How can a binder grip a surface where exposed hydrocarbon sits among charged side chains and open backbone? It must cover the greasy parts without stranding the polar ones. The site here, made of helices and loops, belongs to a putative cysteine synthase from Sinorhizobium fredii. All structures and outcomes below are computed predictions, and real binding may differ.

The target: MLHTTVTQLIGQTPVMSIDVPGRNATLVLKIEKNNPGGSMKDRMARSMVIAALQDGRLPPGGTIVESSSGNTGTGLALAALEFGLRFIAVVDHHAAPDKIRMMRALGAEIRYVEGDFREDEVAVVERQRLAAQLGAQLPGALFMNQSDNPANPEGYTGLVDELVAQLPDGIDAFVGCVGTGGSMTGISQRLKRNNPAVRTIAVEPAGSIVFGKPGHPYYQSGTGTPAGDEVGKVLDYGCIDEGVQVTDTQAFETARYIARRKGLLVGGSTGGAIYKALEFIGAGKLTGTVVTTVADGGEKYLGTIFDEEWMAKRRLLDPAIAAQLDGWLFGKARAA

The starting design, a helical minibinder of 116 residues: SPEELFRQAYKYLLMGRFEEALKRLEEVVKENPDHPRALYNIALVHFWQGNTEKSIETFERAIEVDPSNVLYWAWLAFLLYRTGRPEEARKVLEEGLQRFPESERLKELLEYLKKE

The predicted pose of the binder on its target:
Amino acid sequence: MLHTTVTQLIGQTPVMSIDVPGRNATLVLKIEKNNPGGSMKDRMARSMVIAALQDGRLPPGGTIVESSSGNTGTGLALAALEFGLRFIAVVDHHAAPDKIRMMRALGAEIRYVEGDFREDEVAVVERQRLAAQLGAQLPGALFMNQSDNPANPEGYTGLVDELVAQLPDGIDAFVGCVGTGGSMTGISQRLKRNNPAVRTIAVEPAGSIVFGKPGHPYYQSGTGTPAGDEVGKVLDYGCIDEGVQVTDTQAFETARYIARRKGLLVGGSTGGAIYKALEFIGAGKLTGTVVTTVADGGEKYLGTIFDEEWMAKRRLLDPAIAAQLDGWLFGKARAA
Amino acid sequence: SPEELFRQAYKYLLMGRFEEALKRLEEVVKENPDHPRALYNIALVHFWQGNTEKSIETFERAIEVDPSNVLYWAWLAFLLYRTGRPEEARKVLEEGLQRFPESERLKELLEYLKKE
Repeated sequence: MLHTTVTQLIGQTPVMSIDVPGRNATLVLKIEKNNPGGSMKDRMARSMVIAALQDGRLPPGGTIVESSSGNTGTGLALAALEFGLRFIAVVDHHAAPDKIRMMRALGAEIRYVEGDFREDEVAVVERQRLAAQLGAQLPGALFMNQSDNPANPEGYTGLVDELVAQLPDGIDAFVGCVGTGGSMTGISQRLKRNNPAVRTIAVEPAGSIVFGKPGHPYYQSGTGTPAGDEVGKVLDYGCIDEGVQVTDTQAFETARYIARRKGLLVGGSTGGAIYKALEFIGAGKLTGTVVTTVADGGEKYLGTIFDEEWMAKRRLLDPAIAAQLDGWLFGKARAA
Repeated sequence: SPEELFRQAYKYLLMGRFEEALKRLEEVVKENPDHPRALYNIALVHFWQGNTEKSIETFERAIEVDPSNVLYWAWLAFLLYRTGRPEEARKVLEEGLQRFPESERLKELLEYLKKE
């Protein structure tokens, strides 16, 4: 197909399998890092903008506003450029300079919140407040509000339709990361509509509060809900069979393992999802076709996850993780 | 039903499946050729597919059917401007502002066009 816009390149991403022969399972990776903005968030960004243009909340030539210095911001910058909109990204001083440069290269206007913030505190609340204020006060502006926008989860229903076509023998489980809850909700609801028996497992960082555990700091980006923030209203707990936590060490060592063993650079949240999927497979809790997403690429994390000094300074290295993963991938299941 | 077709089209739009959305919207217009909301969405889909002349024609039809919706005027002017027809965009905005003198969106678009 010859496409004429970048947003038409969103989706139709490939799948890659990792067989787990001793466990009667196949781990299937949906390669969402191949989206033009580099992440699965391109899908929800397009969906939210289309919904707002379609229902008239956003006029032609209007302004979209969002609190994001990460993948959502990149996706919204792409959508704004293609649909002839302005985009204001509200960020704080913790934003990675390269992520800011990427959004600027795509035409985004950057607005910083003011104040001295600890890394994981208050700034999230202030970014949300400023984004809502700008959306309400600027003429023709709209705060996308990804955490409470039903077009967020709806943006992922096409991902499931792709998976069903790519995997005609069926899908037995989905293991996905939960941030706002958009992708976890949209994917899980659609999968269960197709097959109510599918297992859906949500993975959050240890220290995230999505499933009621005590909050503490964590290094995983683009996933979880930190202490002091609200769980995304778009999250539908009813479509999630189990919520589990993954540590930063488990997530990041798994990302490093997959790079070395498979040549696939994945982000930290993907490492977490793969770790938990393999743990469940290794324990015999999941069999058959187990799907997860490569939500973004490891190329964004070369200065962190894939930097030995960065990992060591934060006490995140644990060579036992690779041995554990070897055991799950290459070990035999218990005799029937 | 026309409501079900519209709901189906909307879900296709959110997936970026514009051809499937268009098929459903065209069925709505087949049953009611003067359905302004369906015409509006058909015009948007044509724009998003790069079929800009069809988009313009469809917005003109939407205005003909329902001249009271300021958004149709704003979209028509915006599309004319983006396709290198700024004098036509100006005329649309001026006519729209005669009908809707308090429209901030139309005023903003007219100011934007005056820069060129």

Each variant is made from and compared with the parent, the best design so far.

## Variant 1: positions 37 and 112

Neither R37 nor Y112 of the binder holds a steady contact with the target. What do R37Y and Y112R do together?

The variant scores about level with the parent, which stays. Y37 hydrogen-bonds to target Q54, and R112 to the backbone of target G61. However, R112 also nears target R86, and repulsion may offset the new bonds.

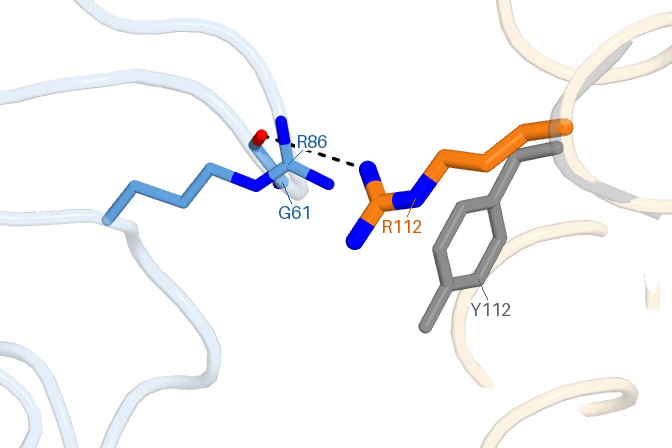
Y112R near target G61 and R86, with the old side chain gray, the new one orange and target residues blue. Dashes in these pictures mark polar contacts in a single prediction; only those that persist from model to model count as bonds in the text.

## Variant 2: positions 13 and 112

Binder L13, in helix 1, grazes target I50 and Q54. What if L13F accompanies Y112R?

This pair scores below the parent. F13 rests against target Q54, and R112 again bonds to the target's G61 backbone. The contacts do not explain the drop, though the ring may be too bulky here.

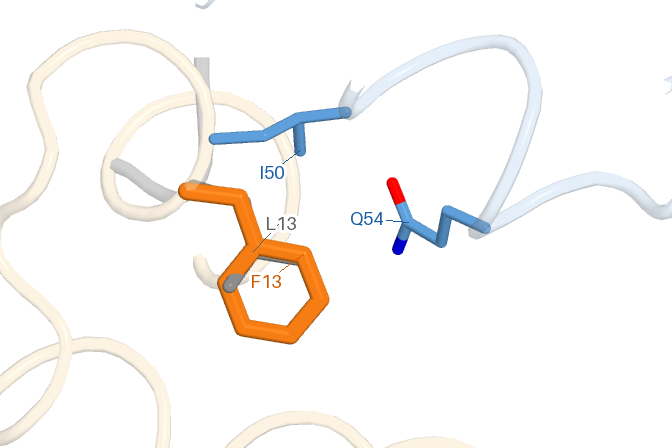
L13F beside target I50 and Q54.

## Variant 3: positions 58 and 112

Binder T58, in helix 4, has no lasting target contact. How does T58L fare with Y112R?

It scores above the parent, and both changes are kept. R112 bonds to the backbone of target G61, while L58 stays out of the interface. Any contribution from leucine is presumably indirect, and this comparison cannot divide the credit.

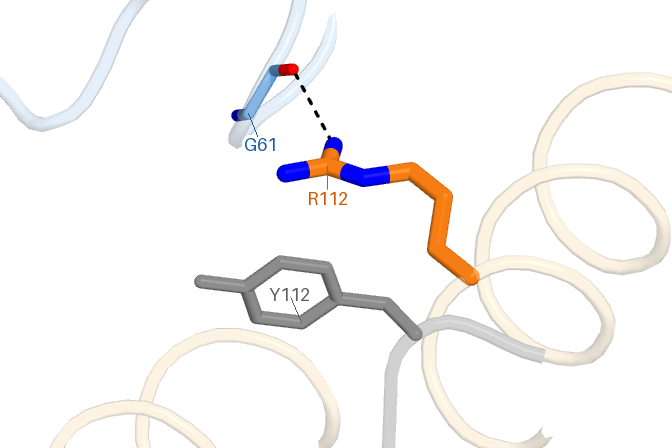
Y112R beside target G61.

## Variant 4: positions 58 and 82

Binder R82, in helix 5, brushes target L81, E82 and G84. What follows from R82L and the reversal L58T?

The result scores below the parent. L82 finds no steady partner, and binder Y40 loses its bond to the target's Q54 backbone. Arginine may suit the acidic neighborhood better than leucine, but the reversal could also matter.

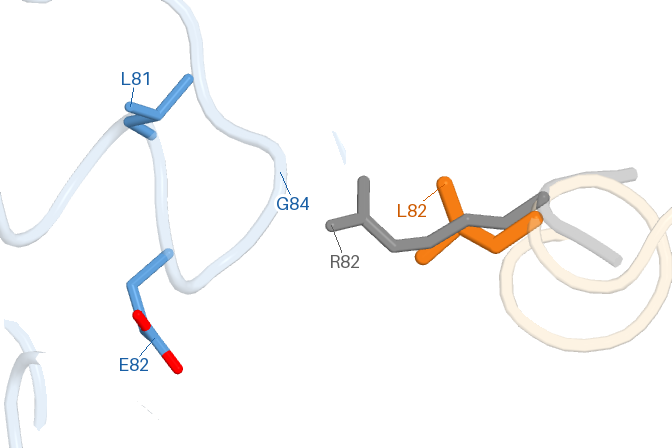
R82L with target L81, E82 and G84.

## Variant 5: positions 58 and 78

Binder F78, in helix 5, lies against target loop residues P60, G61 and G84. What does adding a hydroxyl through F78Y do, alongside L58T?

This variant probably scores below the parent. Of those target contacts, Y78 keeps only P60, and binder R112 loses its backbone bond. The hydroxyl may be hard to accommodate against these loops.

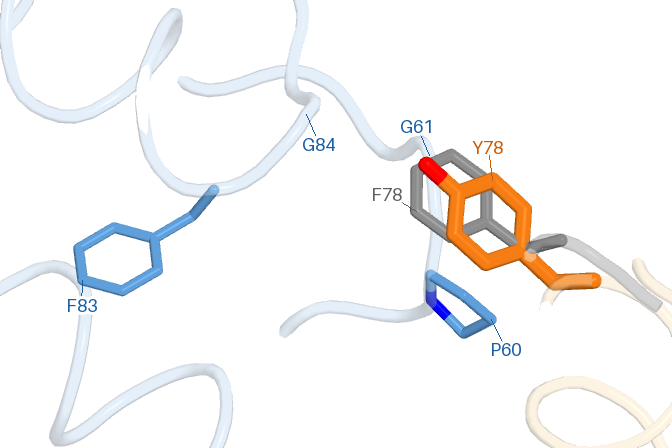
F78Y among target P60, G61, F83 and G84.

## Variant 6: positions 58 and 112

Binder R112, in helix 7, bonds to the backbone of target G61. What happens with R112Q and L58T?

The variant scores roughly even with the parent and is not adopted. Q112 has no steady contact, while binder K11 gains a salt bridge to target E154. Neither L58 nor R112 seems essential, so the earlier gain may owe something to removing Y112.

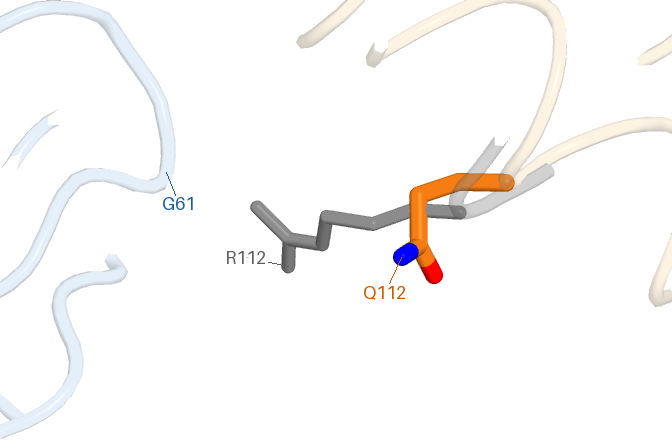
R112Q near target G61.

## Variant 7: positions 58 and 71

Binder L71, in helix 5, sits against target G56. How do L71R and L58T compare with the parent?

They score slightly above it, so the new parent carries R71 and R112, with T58 restored. R71 keeps the contact with target G56 and hydrogen-bonds to the backbone of target D55. Arginine plausibly suits this spot by offering both a hydrocarbon stem and a hydrogen-bonding tip.

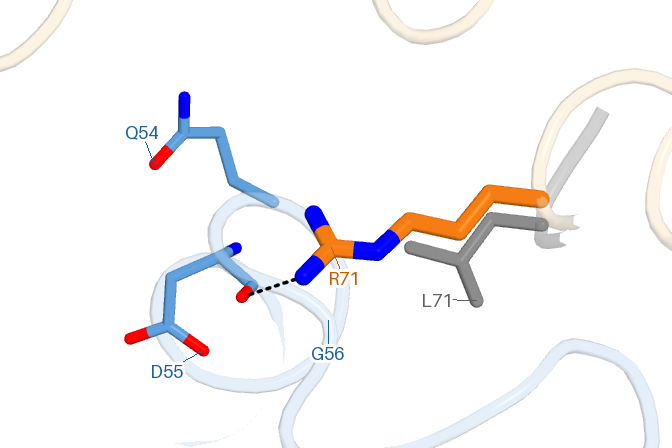
L71R with target Q54, D55 and G56.

## Variant 8: position 48

Binder W48, in helix 3, covers target I50 and F83. What does W48Y do on its own?

It scores above the parent and is carried forward. Y48 keeps both hydrophobic contacts and also touches and hydrogen-bonds to target Q54. Binder Y10, L13 and L14 gain contacts with target A51, Q54 and I50, respectively. The smaller ring may let helix 1 settle closer, so the hydrogen bond need not be the cause.

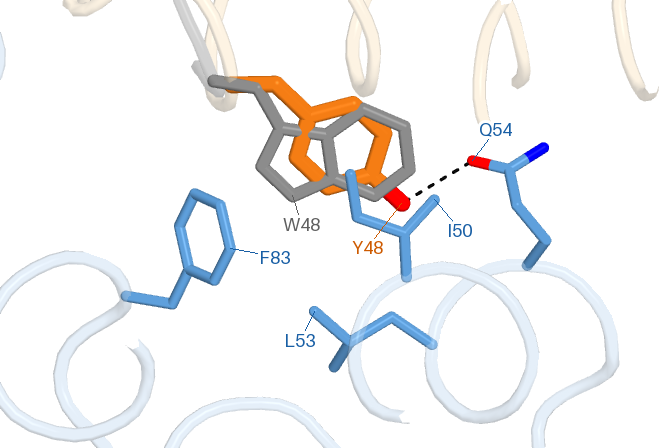
W48Y among target I50, L53, Q54 and F83.

## Variant 9: positions 40, 48 and 71

Binder Y40, in helix 3, lightly touches target L53 and Q54. Binder Y48 meets target I50, Q54 and F83, and R71 now only skims target D55 and G56. What do Y40W, Y48W and R71L yield?

Together they score below the parent. W40 lies against target Q54 and bonds to its backbone, but position 48 loses its hydrogen bond and helix 1 its recent contacts. The two reversals may account for the decline, leaving W40's own effect unclear.

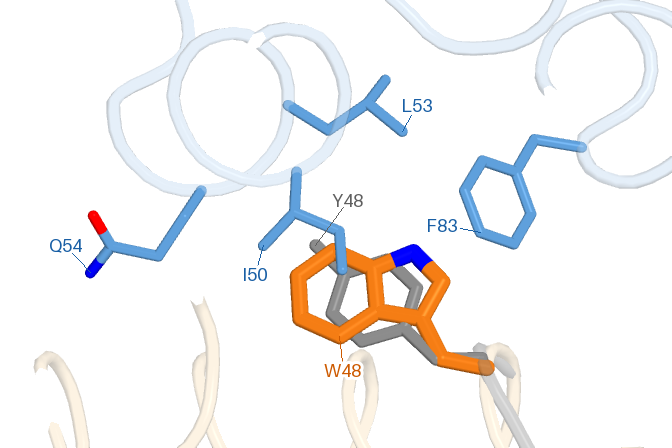
Y48W with target I50, L53, Q54 and F83.

## Variant 10: positions 44, 48 and 71

Binder L44, in helix 3, makes glancing contact with target L53 and Q54. What if L44I joins Y48W and R71L?

This variant scores far below the parent. I44 has no steady target contact, and binder L13, F18 and Q49 lose contacts with target Q54, Q8 and T4, respectively. The same reversals cost less in variant 9, which casts suspicion on isoleucine. Its branch next to the backbone may fit this helix poorly.

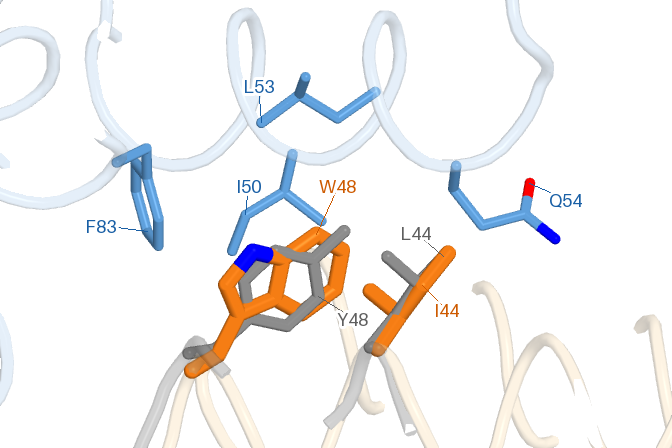
Y48W and L44I beside target I50, L53, Q54 and F83.

## Variant 11: position 18

Binder F18, in helix 2, leans on target Q8 and I50. What does the larger ring of F18W do?

The change scores below the parent. W18 additionally reaches target T7 and R46, but binder R82 and R105 lose their bonds to the backbone of target E82 and P60. Extra bulk in one place may shift the binder enough to loosen another.

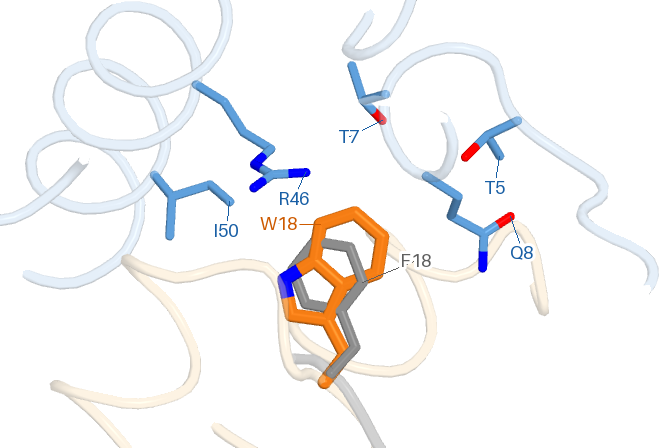
F18W among target T5, T7, Q8, R46 and I50.

## Variant 12: positions 17, 48 and 71

Binder loop residue R17 forms a salt bridge with target D161. How does R17K fare with Y48W and R71L?

The combination scores below the parent. K17 preserves the bridge, but helix 1 loses the same contacts as in variant 9. The reversals could explain this, so lysine is not shown to be at fault.

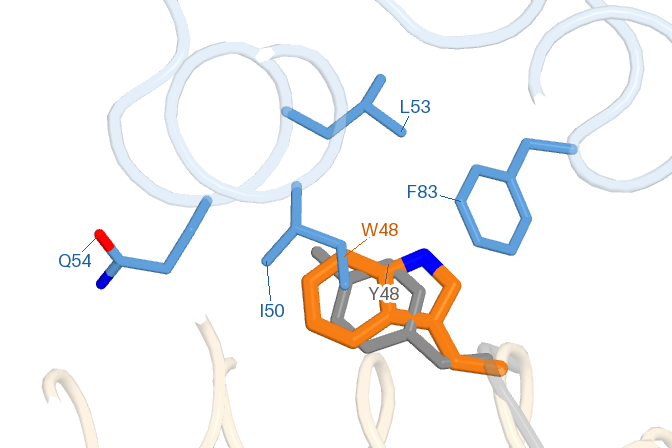
Y48W near target I50, L53, Q54 and F83.

## Variant 13: positions 48, 71 and 74

Binder A74, in helix 5, touches target P60. What comes of A74V with Y48W and R71L?

The variant scores below the parent. V74 still meets the proline, while binder Y10, L14 and F18 lose contacts with target A51, S47 and Q8. Valine's effect cannot be separated from the reversals.

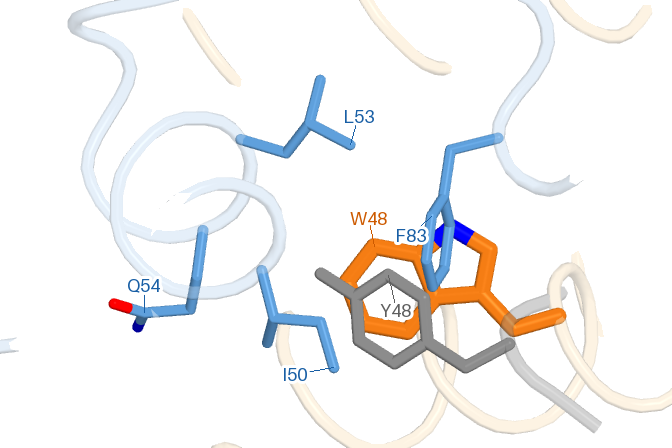
Y48W facing target I50, L53, Q54 and F83.

## Variant 14: positions 48, 49 and 74

Binder Y48 bonds to target Q54, its neighbor Q49 makes a backbone hydrogen bond with target T4, and binder A74 meets target P60. What do Y48F, Q49E and A74L do?

They score slightly above the parent, and all three are kept. F48 covers target I50, L53 and F83, E49 only grazes target T4, T5 and Q8, and L74 rests on target P60. Binder Y40 gains bonds to the backbone of target L53 and Q54. Better hydrophobic fit may help, though no change is isolated. The hydroxyl at position 48 appears dispensable in this setting.

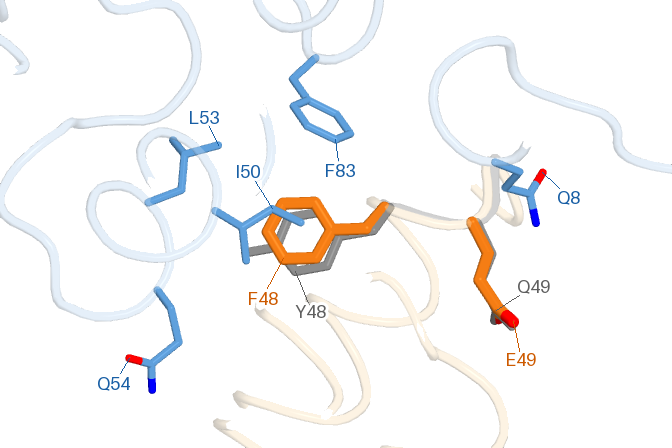
Y48F and Q49E with target Q8, I50, L53, Q54 and F83.

## Variant 15: position 16

Binder loop residue G16 just reaches target R46. What happens when G16E puts an acid there?

It scores below the parent. E16 forms a salt bridge with target R46, touches target I50 and bonds to the target's S47 backbone, but binder L14 loses target S47, I50 and E154. The new side chain may displace more valuable packing, or the loop may need glycine's flexibility.

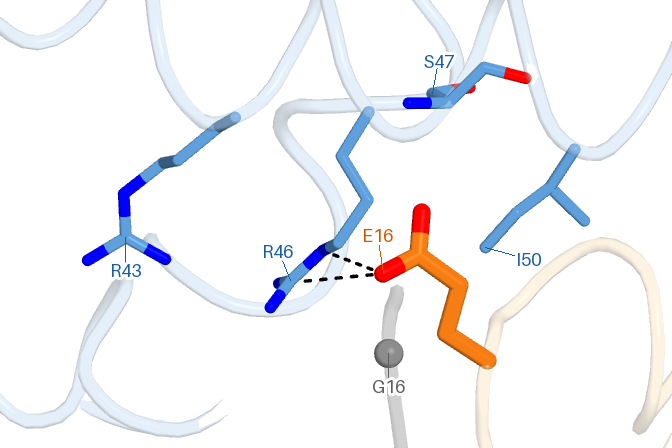
G16E near target R43, R46, S47 and I50.

## Variant 16: positions 13, 47 and 112

Binder L13 rests on target I50, binder F47 in helix 3 meets target F83, and binder R112 now only brushes target G61. What is the effect of L13I, F47K and R112N?

This set scores far below the parent. I13 merely skims target I50 and Q54, K47 trades the aromatic contact for a faint one with target E82, and N112 has no steady partner. Binder L14 also loses target I50. Lost hydrophobic cover is a likely cause, but no single change can be blamed.

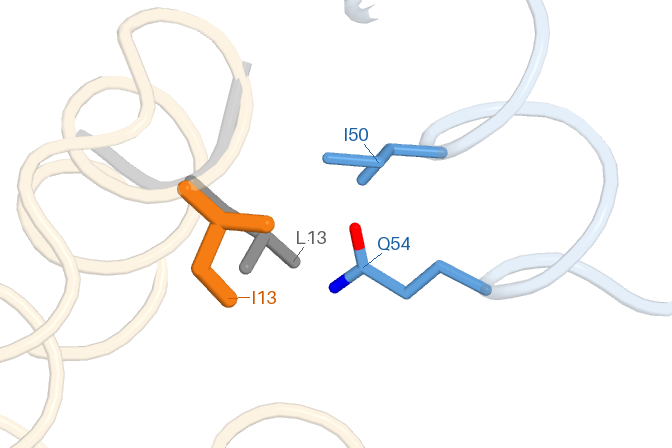
L13I beside target I50 and Q54.

## What this target wants

The best design is variant 14, which carries W48F, Q49E, L71R, A74L and Y112R. It scores far above the start, and its interface is predicted with confidence.

Its sequence: SPEELFRQAYKYLLMGRFEEALKRLEEVVKENPDHPRALYNIALVHFFEGNTEKSIETFERAIEVDPSNVRYWLWLAFLLYRTGRPEEARKVLEEGLQRFPESERLKELLERLKKE

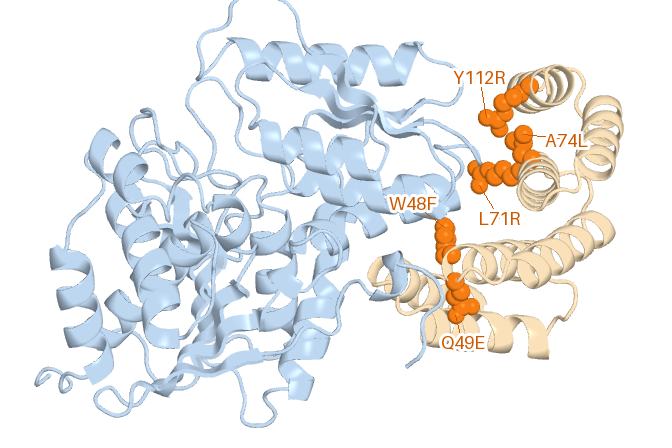
The final complex, with the target pale blue, the binder pale orange and side chains that differ from the start as orange spheres.

The predictions favor a hydrophobic center, with binder L13, L14, F18, F47 and F48 covering the patch formed by target I50, L53 and F83. At position 48 they prefer a single aromatic ring to tryptophan. Binder L74, W75 and F78 form a second nonpolar cluster around target P60, while binder Y10, N41 and L44 surround target Q54.

Around these, the favored design uses hydrogen-bond donors, with binder Y40, R71, R82 and R105 reaching target backbone, and a positive charge at binder position 17 pairing with target D161.

The predictions disfavor tryptophan at binder position 18 and glutamate at 16, both of which add local contacts while others are lost. Less certainly, because the changes come in groups, they also discourage replacing leucine at 13 or 44, phenylalanine at 47 or 78, or arginine at 82.